Mutating a nanobody against TsaE

The target is the tRNA threonylcarbamoyladenosine biosynthesis protein TsaE from Caldicellulosiruptor.

Target sequence: MKDLISYSYDETLSIGYKIGKNLFKGAIVTLHGDLGSGKTALARGIAKAFSIDDISSPTFTIFHIYDGKLPVYHFDIYRIEEDDLEDIGYEEYFYNDGVTLIEWADKLKRLYPKECLRIVIEKLDSNVRKIILEGIGDKYKRIEDVVEKDEDFGD

Starting nanobody (VHH), numbered sequentially along the chain: QLQLVESGGGLVQPGGSLRLSCEASGSVDGILRTAWYRQAPGKQRELVAWILNNGLINYADSVKGRFTISRDNAKNTVYLQMNSLRPEDTAIYYCAARRAVEGGSEKHWGKGTPVTVSS

A model of the two together, with the target as the first chain:
């Protein structure tokens, strides 16, 4: 588990970009935090690593597909149940040819990814965020180490 | 309340075509997903195709290339164009919709329209 502090929207984007550069084909990221915590900003930073210029919140749609260096499948499951996700055919997207970002993943029980990068973003102050990374599985554990070790915004 | 009415089913020869319609009425705002399901006698209901409010579409493998789902928002209607029909496509076809409500969503079903593919 790895903690990072962001002091601005741009820094949150940069942290997302560093995370995204270390994701891989079939990776799953779960995004956790209250409304206004910065989940979408972090997701936007991750998407930038795949040459996707912008993403929008999928809250009023079940998910979006963005074309980039790898496809990005951005899910918001707030308004659906696991049975709906099965009917959608989530296996076509999870664990496949792209990167999957899941907001509201705590609603999943049976379908919760056994291996993923879990990200919690907490608002500490108006401009300050705590970003907690937890790699579940060996490939995801390495991301914790890389984001910690020696990355700065000048790279 | 949201109501869904299917139409366009009937008897057709193998290789023929039918166009099913699912007309939504009542509380039609906030539909997130509309889907076609089918259930043959003695079998479990299976997904055929779905369309999301953002225009994303998908099909079951058994119907890919033969069936097309589409939407006319002005008529609050979702269509299933079924081409190259086979006896295995014989079933009751159901329309279902997931509608956003405060704090979540509700699933609504139509009554179904029967399709028989037979010589």

All structures and binding effects described here are predicted, not measured.

The first mutant, L56->D in the binder's CDR2, is computed to be unfavorable. The leucine rests against target F63 and I65, whereas with aspartate the binder cannot be placed reliably. A likely reason is that a charged group sheds water at a cost that these nonpolar neighbors cannot repay. The starting design remains the running best.

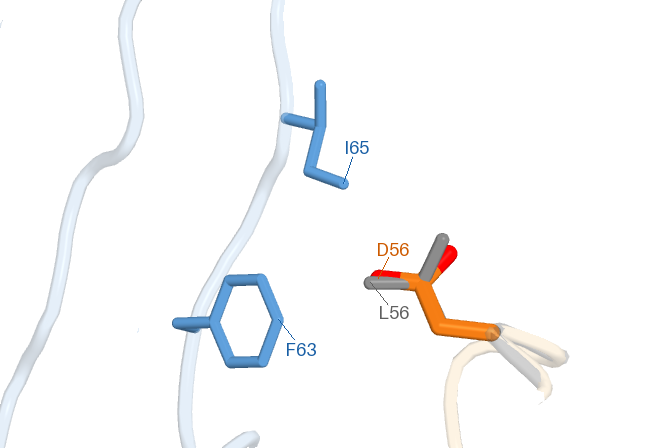
L56->D near target F63 and I65, with the mutant laid onto the earlier pose, the old side chain gray, the new one orange and target residues blue. The close-ups each come from a single predicted structure, whose polar contacts are dashed; the description keeps to bonds found in a majority of the models.

G103->W, in CDR3, is also computed to be unfavorable and is dropped. The glycine only grazes target Y78, and the tryptophan mutant yields no trustworthy binding pose. The large ring may be hard to accommodate in this loop, though there are no new contacts to confirm that.

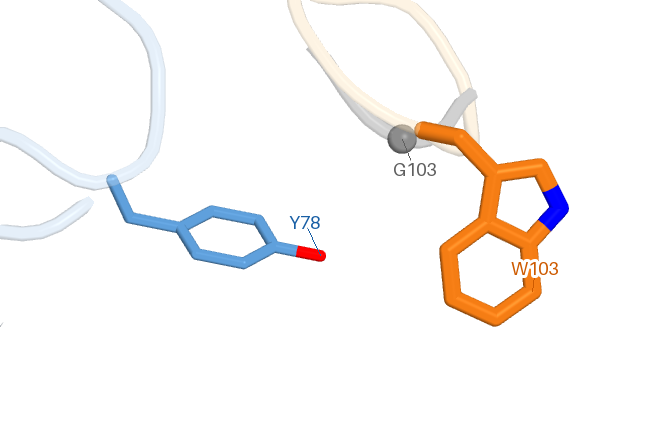
G103->W beside target Y78.

R33->M, in CDR1, is computed to be strongly favorable. Arginine lies against target I62 alone, while methionine keeps that contact and adds D84 and I88, both in a helical part of the target. Elsewhere, binder L47 now meets target D87, and binder K107 gains a salt bridge to target D84. A flexible, uncharged side chain probably suits the two isoleucines better than a charged one does. This mutant becomes the running best.

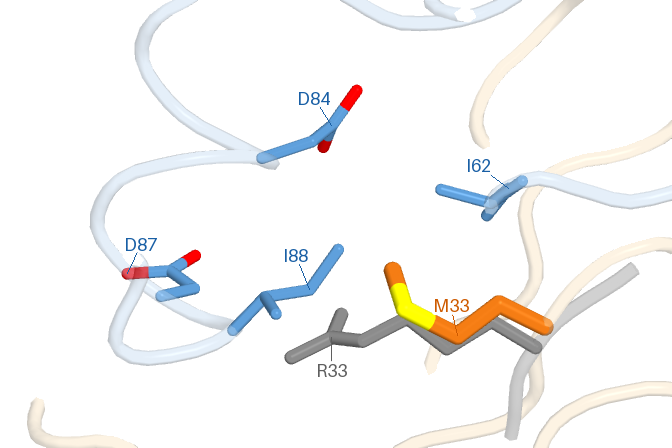
R33->M among target I62, D84, D87 and I88.

In CDR3, A100->R is computed to be strongly unfavorable. The small alanine sits against target F60 and R79. Arginine finds no lasting partner, and the binder adopts a different pose. Plausibly the long side chain does not fit, and its positive charge is unwelcome beside target R79. Alanine stays.

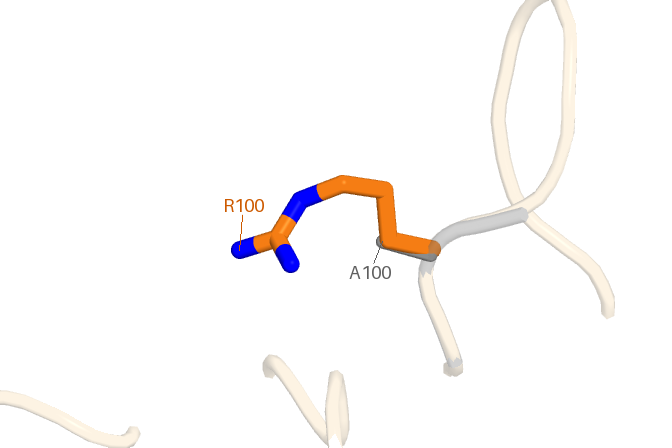
A100->R, with the old binder laid onto the new pose and no target residue near enough to draw.

Another CDR3 mutation, S105->D, is computed to be strongly unfavorable as well. Serine leans on target R79 and hydrogen-bonds to its backbone, but the aspartate mutant has no dependable pose. An acid near an arginine can look attractive, yet a serine hydroxyl can donate a hydrogen bond and a carboxylate cannot, which may account for the loss. The running best is unchanged.

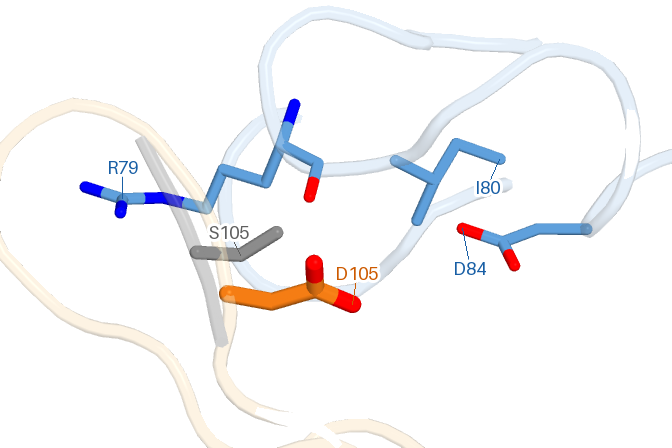
S105->D with target R79, I80 and D84.

Shortening a CDR1 side chain with L32->V is computed to be unfavorable. Leucine spans target F60, I62 and R79, and valine retains only I62. Both are hydrophobic, so the difference seems to be one of reach and shape: valine is a carbon shorter and branches closer to the backbone. Leucine is retained.

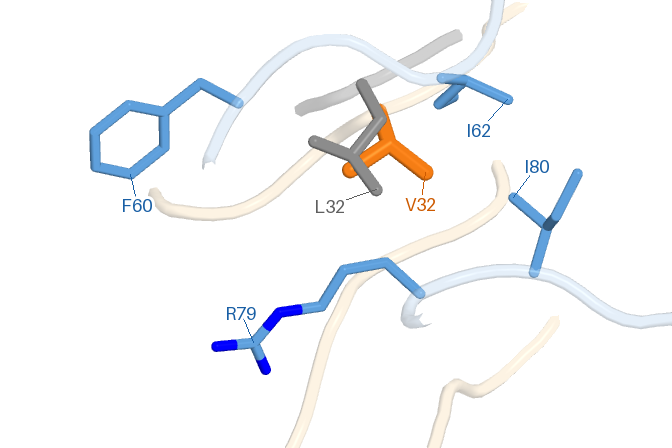
L32->V with target F60, I62, R79 and I80.

The same substitution in CDR2, L56->V, is computed to be unfavorable and is set aside. Valine still touches target F63 but loses I65. Binder N53 and N54 each gain a hydrogen bond to target T61, apparently too little to offset the smaller nonpolar contact. Taken with the aspartate mutant, this suggests that position 56 needs both hydrophobicity and size.

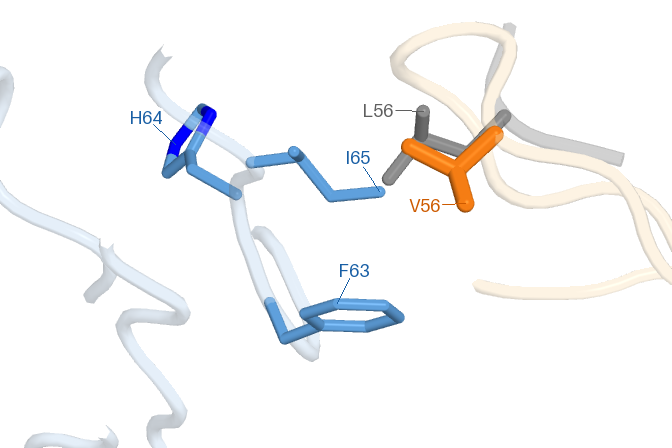
L56->V beside target F63, H64 and I65.

W50->I, also in CDR2, is computed to be favorable. Tryptophan contacts target F63 and I88 and hydrogen-bonds to the I88 backbone, whereas isoleucine lies against target D87. Several neighbors adjust. Binder M33 trades target I88 for I80, binder L52 picks up I88, and binder N58 exchanges its hydrogen bond to target E92 for one to the D87 backbone. Binder N54 loses its contact with target T61.

Isoleucine itself does less at the interface than tryptophan, so the benefit may come from letting nearby residues settle against the target helix. The running best now carries R33->M and W50->I.

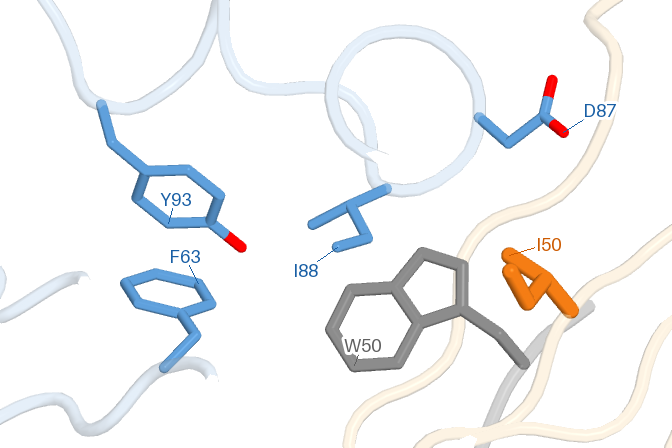
W50->I with target F63, D87, I88 and Y93.

For N54->G in CDR2, the computed effect is neutral. Asparagine hydrogen-bonds to the backbone of target F63, and glycine makes no persistent contact. That bond seems to add little, as can happen when water is an equally good partner. The mutation is not carried forward.

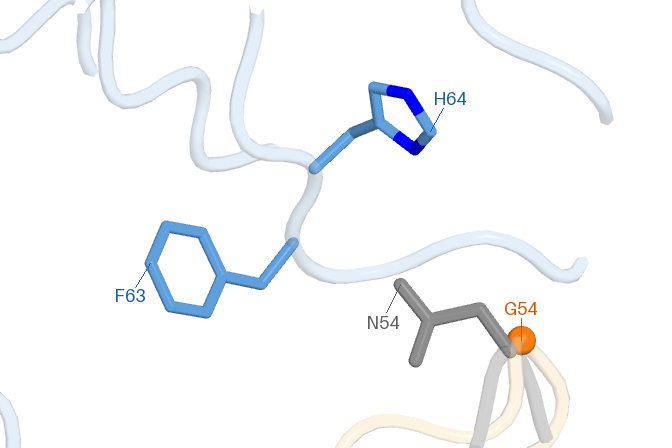
N54->G near target F63 and H64.

The CDR2 mutation L56->F is computed to be favorable. Leucine touches target F63 and I65, while phenylalanine keeps F63, gives up I65 and reaches I88 and Y93. Binder N58 gains a hydrogen bond to the backbone of target I88, although binder L52 loses target F63. The ring appears to bridge nonpolar residues of the target's strand and helical regions, consistent with the poorer predictions for the smaller valine and the charged aspartate. L56->F joins the running best.

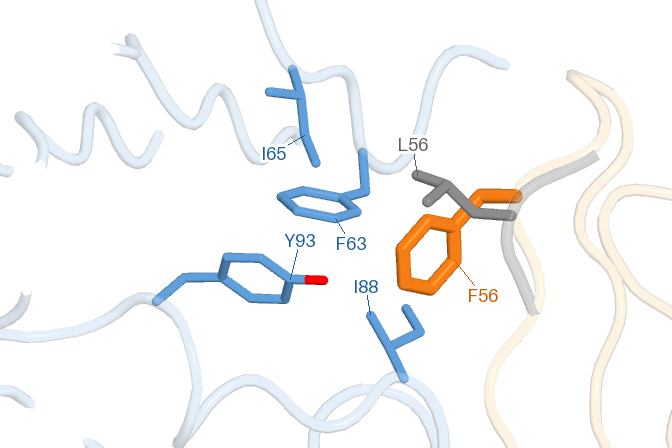
L56->F among target F63, I65, I88 and Y93.

G103->D, in CDR3, is computed to make little difference. Glycine just brushes target Y78 and R79, and aspartate forms a hydrogen bond to Y78. The bond may only repay the cost of partly removing the charge from water. The position tolerates this modest side chain better than it does tryptophan, but the running best keeps glycine.

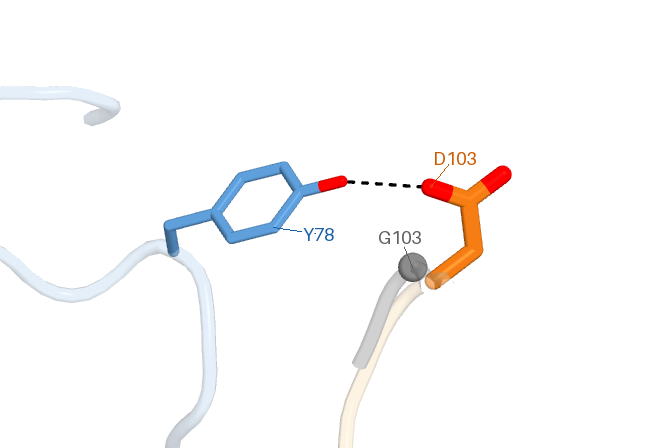
G103->D beside target Y78.

Adding a ring to CDR1 with G30->Y is computed to be neutral. Glycine scarcely reaches target F60, whereas tyrosine rests against it. The contacts do not explain why the added packing brings no gain, and the mutation is not kept.

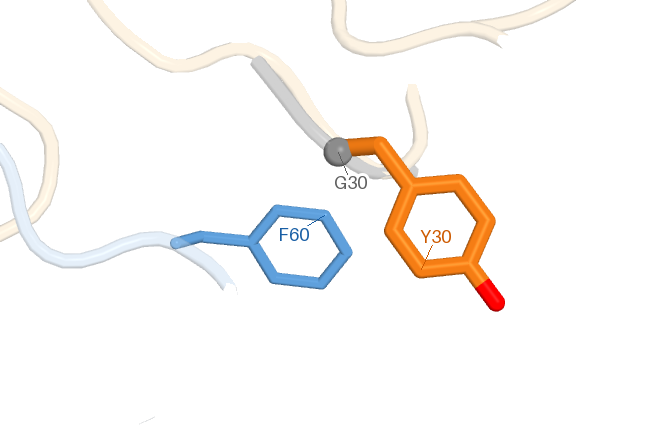
G30->Y beside target F60.

With N53->I in CDR2, predicted binding is essentially unchanged. Asparagine hydrogen-bonds to the backbone of target F60, and isoleucine replaces that bond with packing against the same residue. The two interactions may be of similar value, or neither may matter much. Asparagine stays.

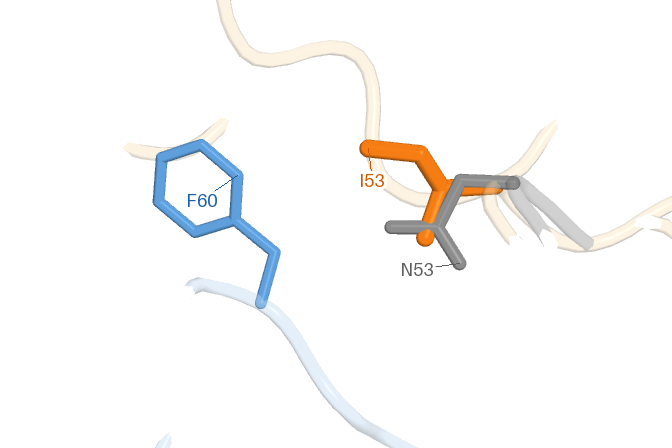
N53->I next to target F60.

L32->Y, in CDR1, is computed to be strongly unfavorable. Like leucine, tyrosine touches target F60 and I62. It also reaches I80 and replaces the packing against R79 with a hydrogen bond to its backbone. However, binder M33 and R98 both lose target I80, and binder S105 no longer rests on target R79. The larger ring probably makes its contacts at its neighbors' expense. With valine apparently too short and tyrosine too bulky, leucine remains in the running best.

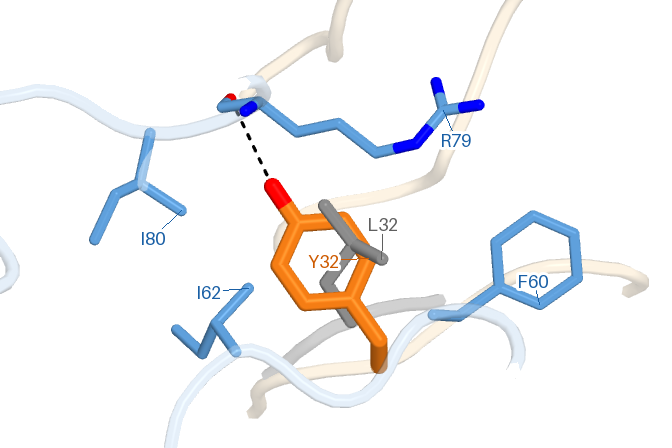
L32->Y with target F60, I62, R79 and I80.

The computed effect of N53->S, in CDR2, is neutral. Serine preserves asparagine's hydrogen bond to the backbone of target F60, while binder M33 loses touch with target I80. Since asparagine, isoleucine and serine fare alike, the position looks permissive. The running best does not change.

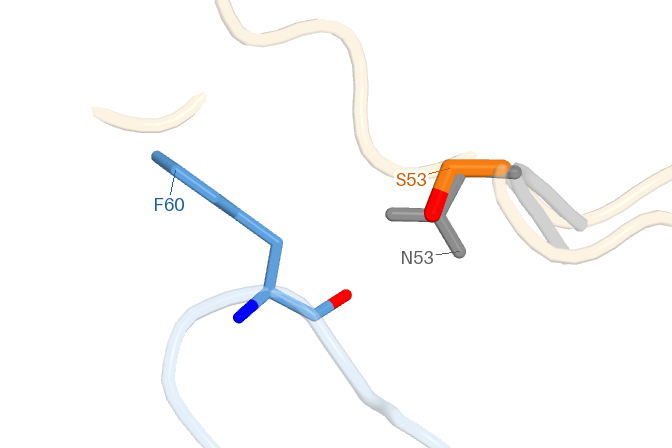
N53->S next to target F60.

R98->K, in CDR3, is computed to be neutral and is not adopted. Arginine lies against target I80 and D84 and forms a salt bridge with D84. Lysine keeps both interactions with D84 but loses I80, as does binder M33, while binder N54 gains a hydrogen bond to target H64. The preserved charge pair may be why the two side chains serve about equally well.

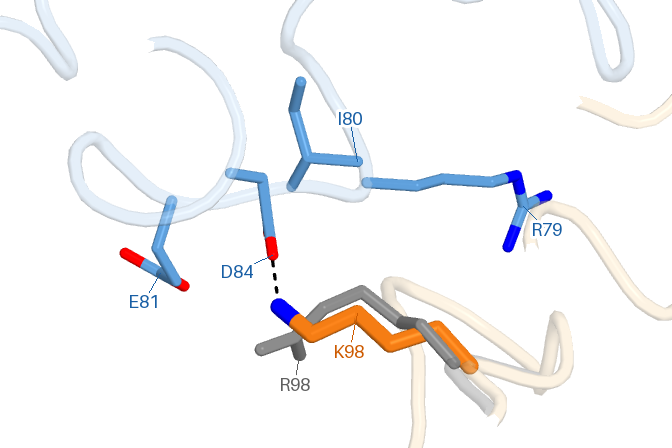
R98->K with target R79, I80, E81 and D84.

The best design overall combines R33->M, W50->I and L56->F. Relative to the start it is computed to be strongly favorable, and its interface is predicted with confidence.

Final sequence: QLQLVESGGGLVQPGGSLRLSCEASGSVDGILMTAWYRQAPGKQRELVAIILNNGFINYADSVKGRFTISRDNAKNTVYLQMNSLRPEDTAIYYCAARRAVEGGSEKHWGKGTPVTVSS

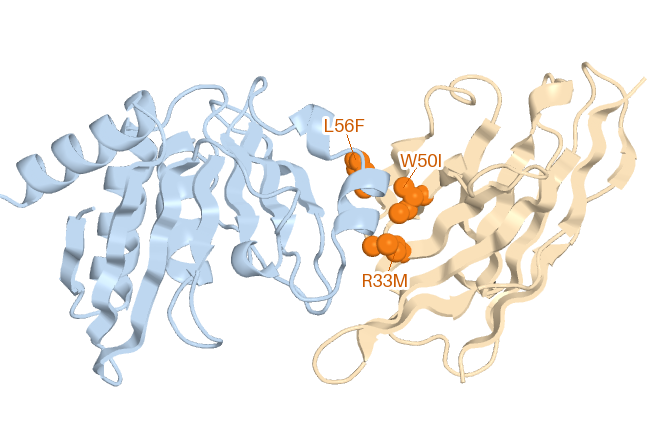
The whole final complex, with the target pale blue, the binder pale orange and the side chains that differ from the start as orange spheres.

The predictions favor a binder that covers the target's nonpolar F60, I62, F63, I80 and I88 with hydrophobic side chains of well-matched size. On the binder, that means leucine at 32, methionine rather than arginine at 33, isoleucine rather than tryptophan at 50, and phenylalanine at 56, which also reaches target Y93. Around target R79, they favor keeping the binder's small A100 and hydrogen-bonding S105, alongside backbone hydrogen bonds from binder V101 and G104. In the modelled complex, binder Y37 hydrogen-bonds to target D87, and positive residues at binder 98 and 107 pair with target D84, with either arginine or lysine acceptable at 98.

The substitutions tried at binder 30, 53 and 54 change little. The predictions argue against aspartate at binder 56 or 105, arginine at 100, tryptophan at 103, shortening 32 or 56 to valine, and tyrosine at 32, where new contacts come with losses for the surrounding residues.